Scientist: The target is a DUF2059 domain-containing protein from Pseudomonadota: MLATCTTVALAWAGHAVAAETPMVTGEQWTKSSEDVKKAYLIGMVNLMQVEVAYGGNNPPSDAQSFLPRLAKGLQGQTLDSVREGLNRWYGANPGRLQRPVLETIWFEMAVPGLKK

The starting binder is a nanobody: QVQLQESGGGLVQAGGSLRLSCAASERPVIRISMGWYRQAPGKEREFVATIYNSGSTDYADSVKGRFTISRDNAKNTVYLQMNSLKPEDTAVYYCAAEDPYPSDDTLYWGQGTQVTVSS

Structure prediction before any mutation:
């Protein structure tokens, strides 16, 4: 009698970070400590710094990259001012807590900074 | 820049249902955040519902549980399913989009569609 070998799929590699991790929303933001909020923003800033560094003398066009525009729009901001601005926006908009934090930063903070 | 066209408004009895559509041009709806606002006569325009480019949604408290926003990427359209309609839902409903490309800042608006709920 032949023993059937049940092959356990090696699909336990976990989900892909970029494809399956949910966006941080205002709901998660407002429940987080100020230190956790600051750490989140530091992660965003570090990614922007890496993008600018890889662009060197040939930054990608606005049509191809969001990060250089985000960095430009936030030039007048500090980590504290962005954190406090998010706190204020979500506090004033309790019906919009599912808005991703990055969308709120972009439309409420970065875009106004691009107009200056 | 994105252009928006609403449809599906009309007259309906209280307790009835309507489905509003907002067709977008120039940009795939999956790449922009889209929503619905409404304005009754003599009132300021108010938020109704949004579907973000991430797929998450928000609703005003006054419509939560009765209205559902959704999108159909193949038709490049966002829908607002309105159930259990009340006379106070009577308003012009505007589709709105937030599009960060190519360069602009802003909320883009449709021309509006009238919804009238009779008692």
């Amino acid at each position: 009698m032949l023993a059937t070998c049940t092959t356990v799929a090696l699909a336990w590699a976990g989900h892909a970070v970029a494809a399956e991790t949910p966006m941080v929303t205002g709901e998660q933001w407002t429940k987080s400590s100020e230190d956790v909020k600051k750490a989140y923003l530091i992660g965003m800033v570090n990614l922007m710094q890496v993008e600018v560094a890889y662009g060197g003398n040939n930054p990608p066009s606005d049509a191809q990259s969001f990060l250089p525009r985000l960095a430009k729009g936030l030039q007048g901001q500090t980590l504290d001012s962005v954190r406090e601005g998010l706190n204020r926006w979500y506090g004033a908009n309790p019906g919009r807590l599912q808005r991703p934090v990055l969308e709120t930063i972009w439309f409420e903070m970065a875009v106004p900074g691009l107009k200056k | 820049q994105v252009q928006l066209q609403e449809s599906g408004g009309g007259l309906v009895q209280a307790g009835g249902s309507l489905r509003l559509s907002c067709a977008a041009s120039e940009r795939p709806v999956i790449r922009i955040s889209m929503g619905w606002y409404r304005q009754a006569p003599g009132k300021e325009r108010e938020f109704v519902a949004t579907i973000y480019n991430s797929g998450s949604t928000d609703y005003a408290d006054s419509v939560k549980g009765r209205f559902t926003i959704s999108r159909d990427n193949a038709k490049n359209t966002v829908y607002l399913q309105m159930n259990s309609l009340k006379p106070e839902d009577t308003a012009v409903y505007y589709c709105a989009a937030e599009d960060p490309y190519p360069s602009d800042d802003t909320l883009y608006w449709g021309q509006g569609t009238q919804v009238t709920v009779s008692s």

Where do they meet?

Colleague: Nothing here is measured; all structures and effects on binding are computed predictions. Numbering is sequential along each chain, not by an antibody scheme. The binder's CDR2 lies along the target loop from Gly95 to Pro100. CDR3 reaches the target helix bearing Glu103, Trp106, Phe107 and Glu108, and a stretch from Ala63 to Arg69.

Scientist: Binder Glu98 forms a salt bridge with target Arg99 and rests against Phe107, near the acidic Glu103 and Glu108. Does p.Glu98Asp reduce binding?

Colleague: Yes, it reduces predicted binding. No reliable pose emerges, but the shorter side chain may reach Arg99 less easily.

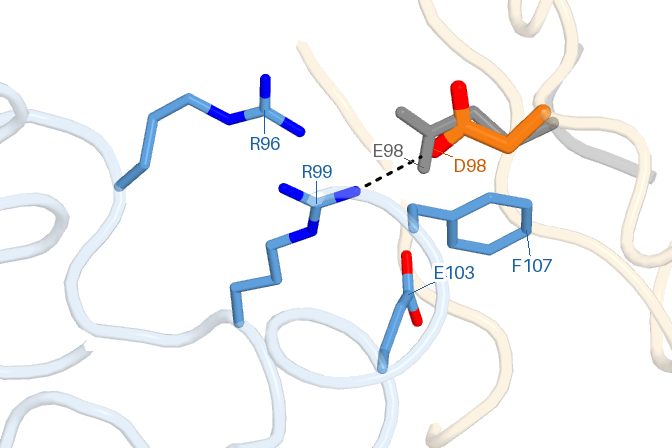
The p.Glu98Asp site, with the old side chain gray, the new one orange, and target Arg96, Arg99, Glu103 and Phe107 blue. Only one of the repeated predictions is pictured each time, with dashes for its possible hydrogen bonds; some don't hold up in repeat predictions, and the text doesn't count them.

Scientist: Binder Ser56 hydrogen-bonds to the target backbone at Gln98, and Asp58 does so at Gln98 and Arg99. The backbone of binder Ser103 bonds to target Arg69. What's the effect of p.Ser56Asn + p.Asp58Glu + p.Ser103Thr?

Colleague: Negative, by prediction, with no dependable placement. Larger side chains may upset closely spaced hydrogen bonds, though no single mutation can be blamed.

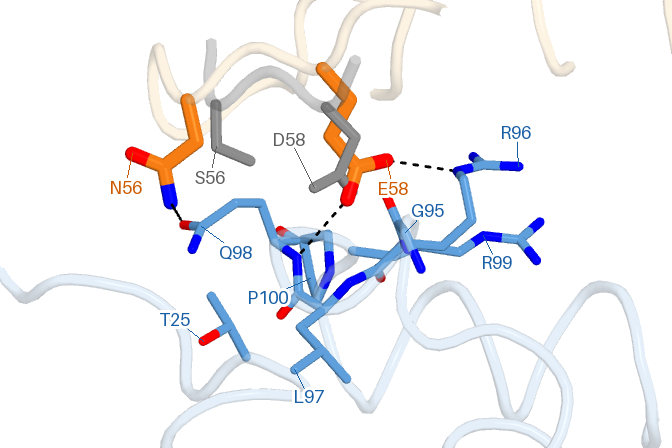
Mutations p.Ser56Asn + p.Asp58Glu beside target Gly95 through Pro100.

Scientist: Binder Asn53 hydrogen-bonds through its backbone to target Glu103. Which way does binding move with p.Asn53Leu?

Colleague: Upward: predicted binding improves, and this becomes the running best. Leucine keeps the backbone bond and also lies against Glu103, so added packing probably helps. Binder Asp58 meanwhile trades its bond to the target backbone at Arg99 for one at Leu97.

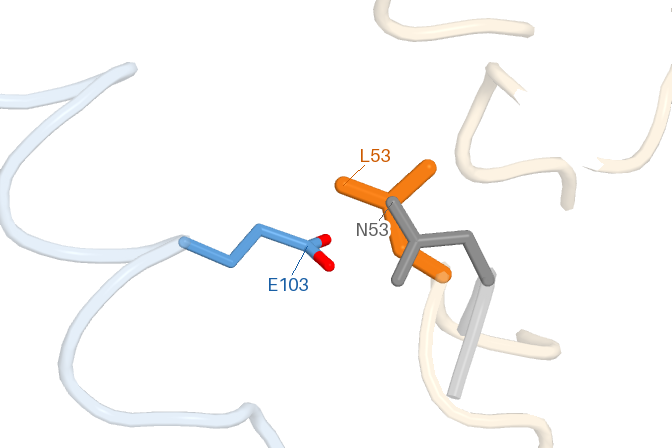
The p.Asn53Leu site beside target Glu103.

Scientist: Binder Asp58 now bonds to the backbone of target Leu97 and Gln98, and also touches Gly95 and Arg96. Verdict on p.Asp58Ile?

Colleague: Strongly detrimental in the prediction, leaving the pose uncertain. Isoleucine's side chain cannot accept hydrogen bonds, which likely costs the grip on this loop.

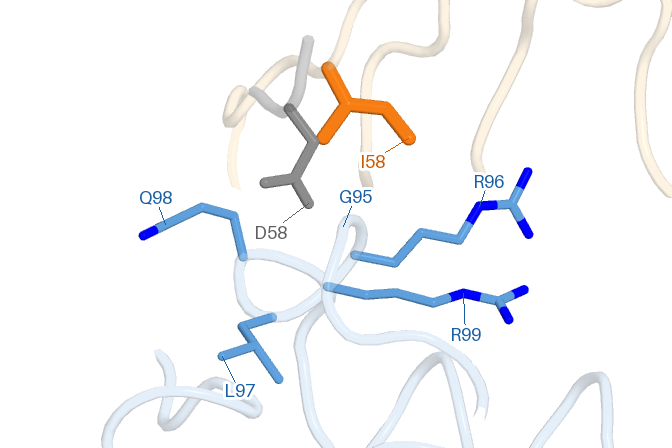
The p.Asp58Ile site with target Gly95 through Arg99.

Scientist: In the running best, Glu98 pairs with target Arg96 and Arg99. Binder Tyr101 touches target Ala63, Gln64 and Arg69, bonding to the backbone of Gln64 and Ser65. With p.Glu98Gly + p.Tyr101Phe, does the binder become less sticky?

Colleague: Yes, it is predicted to be far less sticky, with no trustworthy pose. Both a carboxylate and a hydroxyl disappear, so lost polar contacts are a plausible cause, but their shares can't be separated here.

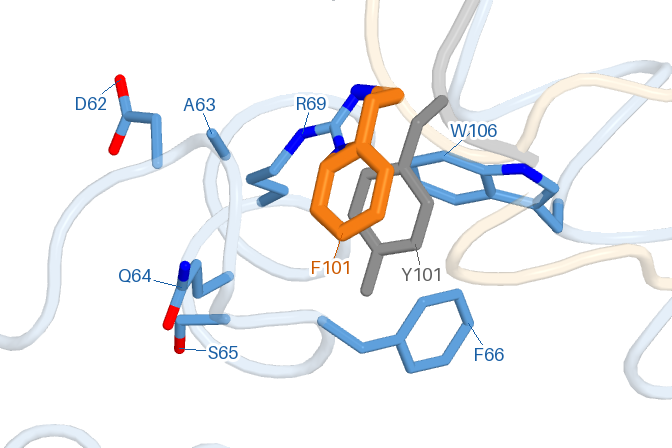
The p.Tyr101Phe site with target Ala63, Gln64, Ser65 and Arg69.

Scientist: I'm deciding whether to order p.Asp58Glu + p.Asp105Gln. Binder Asp58 holds the target loop, and Asp105 forms a salt bridge with target Lys115. Is it better or worse than the running best?

Colleague: Much worse; expected binding drops sharply, and the complex is unresolved. Glutamate may be too long for the loop, or the lost charge at 105 may matter.

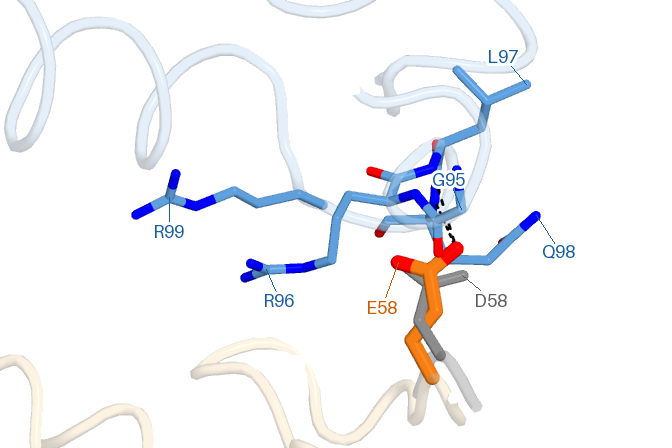
The p.Asp58Glu site with target Gly95 through Arg99.

Scientist: Binder Arg27 has no lasting contact, Leu53 lies against target Glu103, and Tyr101 meets the target around Gln64. Does p.Arg27His + p.Leu53Gln + p.Tyr101Ala reduce binding?

Colleague: Yes, modelled binding falls. His27 and Ala101 make no stable contact, and Gln53 only grazes Glu103. Binder Pro102 gains target Arg69, but binder Tyr52 and Pro100 lose their packing against target Glu103 and Trp106, respectively. Thinner packing overall may be responsible.

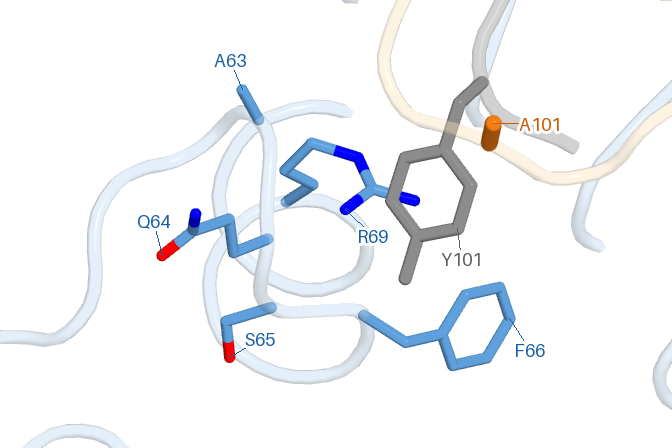
The p.Tyr101Ala site with target Ala63 through Phe66 and Arg69.

Scientist: Binder Pro100 sits against target Trp106 and Phe107, with backbone bonds to Arg69 and Trp106. Binder Ser54 skims target Met23 and Pro100, and binder Pro102 skims Arg69. What's the effect of p.Ser54Leu + p.Pro100Leu + p.Pro102Gly?

Colleague: Strongly negative, as computed. Without a reliable pose, contacts can't explain it; crowding at 54 or a looser CDR3 are both possible.

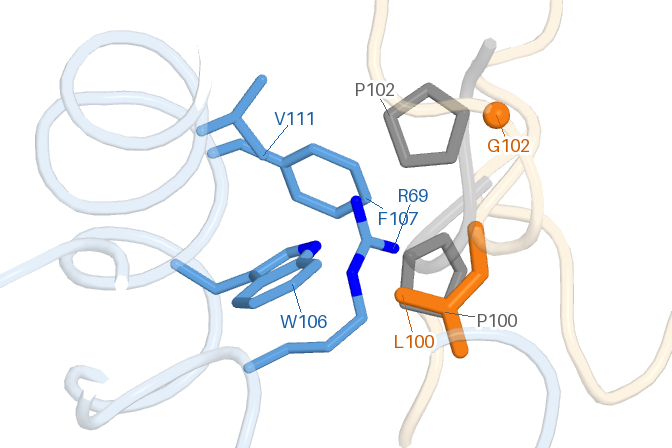
Mutations p.Pro100Leu + p.Pro102Gly with target Arg69, Trp106, Phe107 and Val111.

Scientist: Mutation p.Tyr101Asn replaces the binder ring that touches target Ala63, Gln64 and Arg69. In which direction does binding change?

Colleague: Neither; predicted binding is about level, and the running best stays. Asn101 merely brushes target Asp62, suggesting that tyrosine's contacts contribute less than their appearance implies.

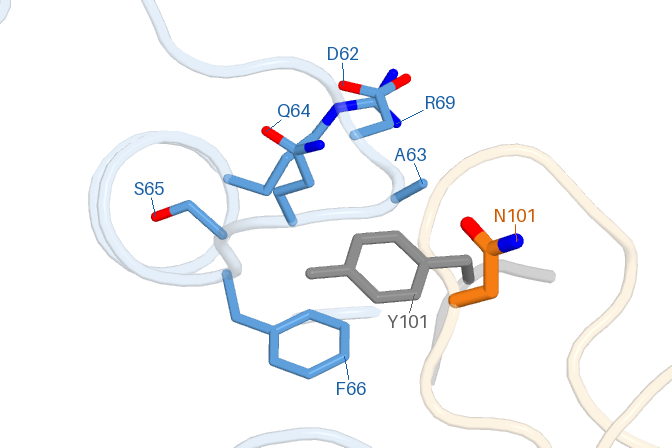
The p.Tyr101Asn site with target Asp62 through Phe66 and Arg69.

Scientist: Binder Tyr52 hydrogen-bonds to target Arg96 and lies across Gln98, Arg99, Pro100 and Glu103. Verdict on p.Tyr52Arg?

Colleague: Predicted to be severely detrimental, with no settled pose. Losing the ring and bringing a positive charge near two target arginines could both hurt.

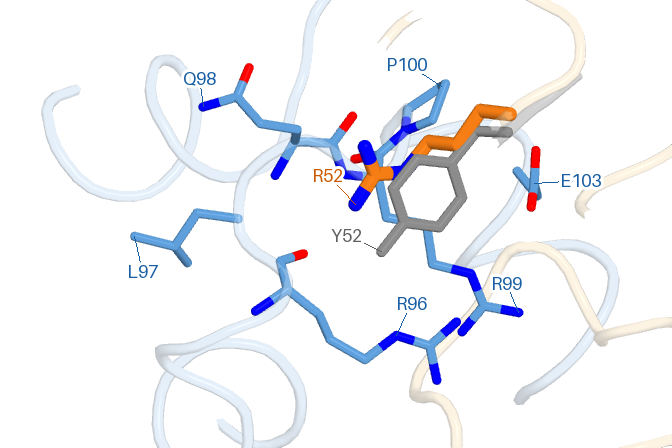
The p.Tyr52Arg mutant laid onto the earlier design's pose, with target Arg96 through Pro100 and Glu103.

Scientist: With Leu53 present, binder Glu98 bridges to both target Arg96 and Arg99. Does p.Glu98Asp make this version less sticky?

Colleague: Yes, less sticky by prediction. Asp98 keeps target Arg99 and Phe107 but loses Arg96, consistent with insufficient reach. Binder Pro100 also loses its backbone bond to target Trp106.

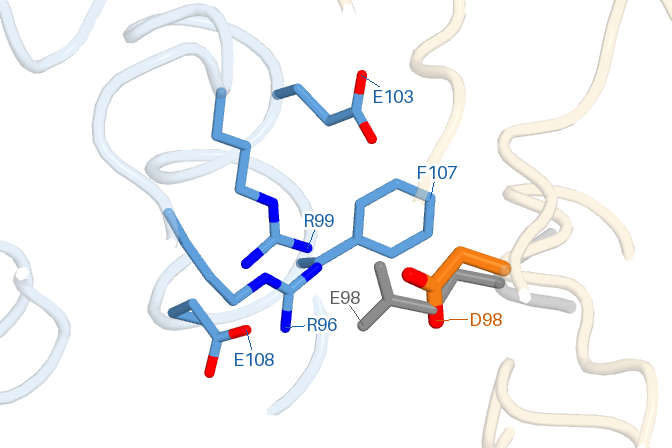
The p.Glu98Asp site with target Arg96, Arg99, Phe107 and Glu108.

Scientist: Suppose I order p.Asp105Gln alone, changing the binder's partner for target Lys115. Better or worse than the running best?

Colleague: Neither; it's predicted to be about the same and isn't kept. Gln105 has no persistent contact, so that salt bridge seems dispensable. This points to p.Asp58Glu as the likely problem in the earlier pair.

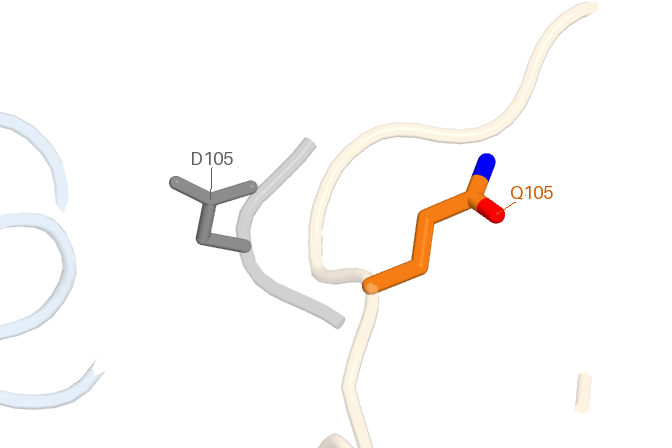
The p.Asp105Gln site, with the old binder laid onto the new pose and no target residue close enough to draw.

Scientist: Binder Pro100 nestles against target Trp106 and Phe107. Does p.Pro100Val reduce binding?

Colleague: Yes, it reduces computed binding. Valine retains the backbone bond to target Arg69 but loses both aromatic partners. Proline's compact ring probably fits them better, or shapes the loop to meet them.

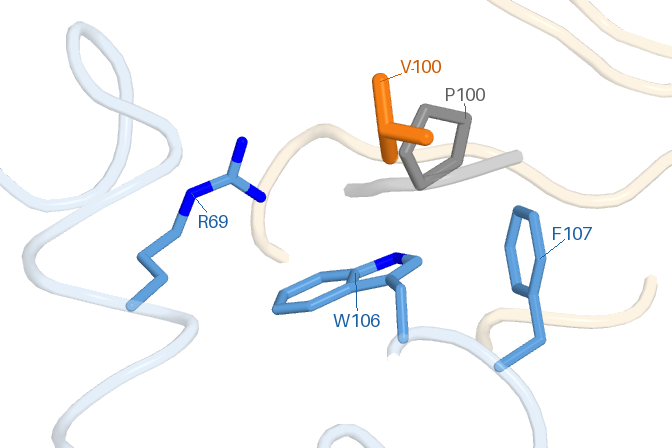
The p.Pro100Val site with target Arg69, Trp106 and Phe107.

Scientist: Binder Ile30 has no regular contact, while Leu53 touches target Glu103 and bonds to it through the backbone. What's the effect of p.Ile30Ser + p.Leu53Phe?

Colleague: Positive, in the prediction, and both join the running best. Phe53 gives up the backbone bond but spans target Met23 and Glu103, while Ser30 stays out of contact. Binder Ser103 regains its bond to target Arg69. The broader ring plausibly explains the gain, though it isn't tested alone.

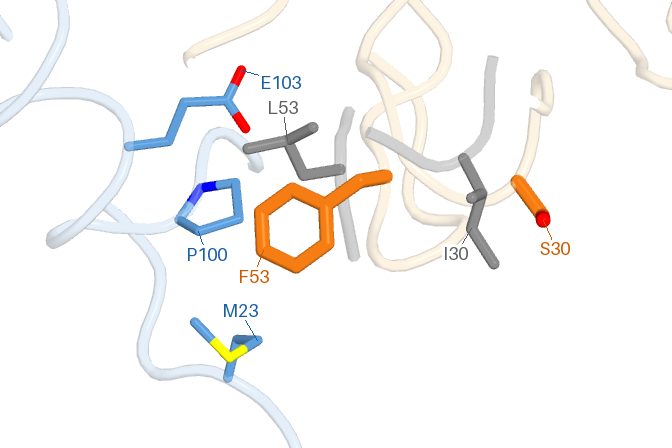
Mutations p.Ile30Ser + p.Leu53Phe with target Met23, Pro100 and Glu103.

Scientist: Binder Thr106 leans on target Phe107 and Val111. Which direction does p.Thr106Gly take binding?

Colleague: No real change is predicted, so the running best stands. Gly106 only grazes Phe107, suggesting that threonine's packing adds little.

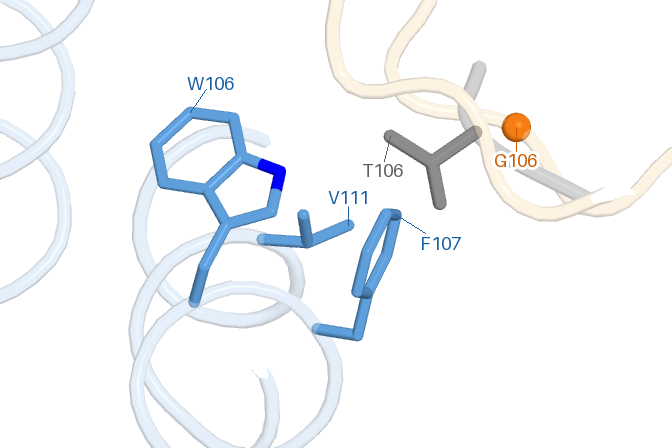
The p.Thr106Gly site with target Trp106, Phe107 and Val111.

Scientist: Binder Pro100 now touches just target Phe107, and Pro102 has no stable partner. Verdict on p.Pro100Leu + p.Pro102Gly?

Colleague: Neutral as modelled, and not carried forward. Leu100 meets target Phe66 and Trp106, Gly102 brushes Arg69, and binder Ser103 loses its Arg69 bond. Gains and losses may cancel. That casts suspicion on p.Ser54Leu in the earlier triple, although the background differs too.

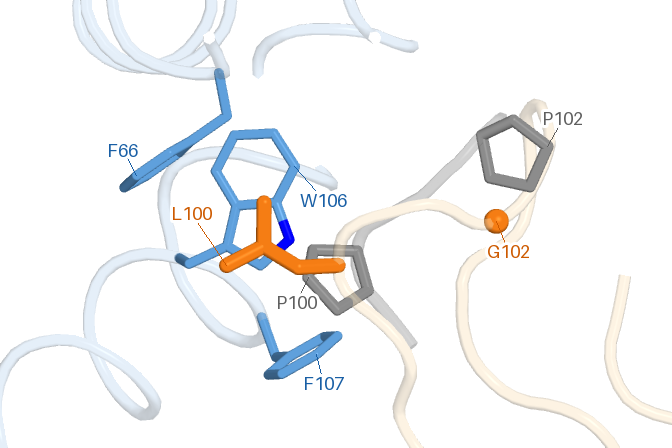
Mutations p.Pro100Leu + p.Pro102Gly with target Phe66, Trp106 and Phe107.

Scientist: And with p.Pro100Leu alone, replacing that same contact with target Phe107, is the binder less sticky?

Colleague: Yes, it's expected to be less sticky. Leu100 reaches only target Trp106, and binder Asp58 loses its bond to target Leu97. Perhaps leucine needs the flexibility of Gly102 to settle in.

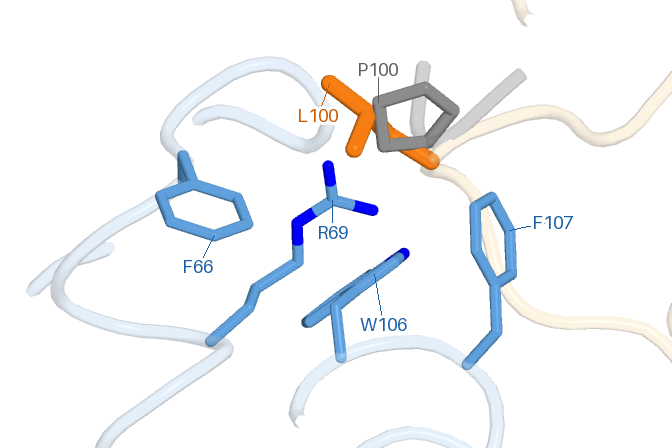
The p.Pro100Leu site with target Phe66, Arg69, Trp106 and Phe107.

Scientist: I'm weighing an order for p.Pro102Gly + p.Thr106Gly + p.Leu107Arg. Of these binder residues, only Thr106 consistently touches the target, at Phe107 and Val111. Better or worse than the running best?

Colleague: Better; predicted binding improves, and all three are kept. Binder Arg107 lies against target Phe107 and forms a salt bridge with Glu108, despite the like charge of Arg99 nearby. The glycines make only glancing contact, and binder Ser103 loses its Arg69 bond. Arginine is the likeliest contributor, but the glycines may help position it.

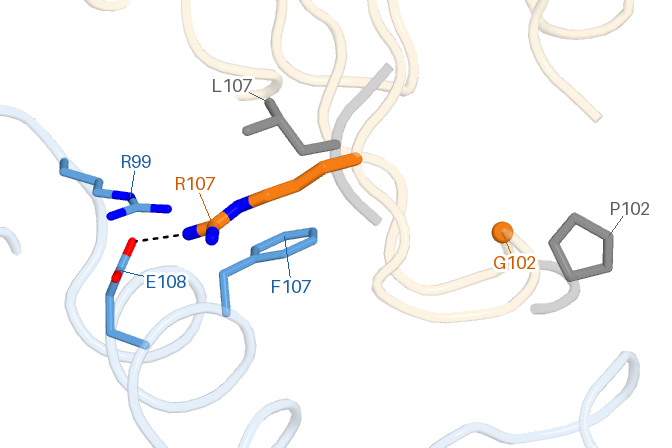
Mutations p.Pro102Gly + p.Leu107Arg with target Arg99, Phe107 and Glu108.

Scientist: Which design ranks highest overall?

Colleague: This one: QVQLQESGGGLVQAGGSLRLSCAASERPVSRISMGWYRQAPGKEREFVATIYFSGSTDYADSVKGRFTISRDNAKNTVYLQMNSLKPEDTAVYYCAAEDPYGSDDGRYWGQGTQVTVSS

Relative to the start, it carries p.Ile30Ser + p.Asn53Phe + p.Pro102Gly + p.Thr106Gly + p.Leu107Arg. Its predicted binding is far better, and its interface is modelled with confidence.

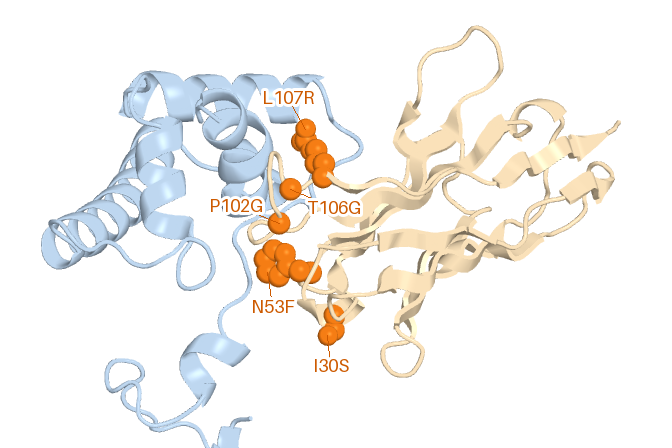
The whole final complex, target pale blue and binder pale orange, with side chains that differ from the start as orange spheres.

Scientist: So what does this target want from a binder?

Colleague: In CDR2, the predictions favor aromatic Tyr52 across the target's Arg96 to Pro100 loop, short, acidic Asp58 bonding to its backbone, and a hydrophobic residue at 53 against target Glu103, with phenylalanine also reaching Met23. In CDR3, they favor the full length of Glu98 toward target Arg99, Pro100 against target Trp106 and Phe107, and probably Arg107 beside target Glu108, accompanied by glycines at 102 and 106.

Binder positions 101, 105 and 106 each tolerate losing contacts. The predictions disfavor arginine at 52, a hydrophobic or longer side chain at 58, a shorter one at 98, and valine or leucine at 100 on its own.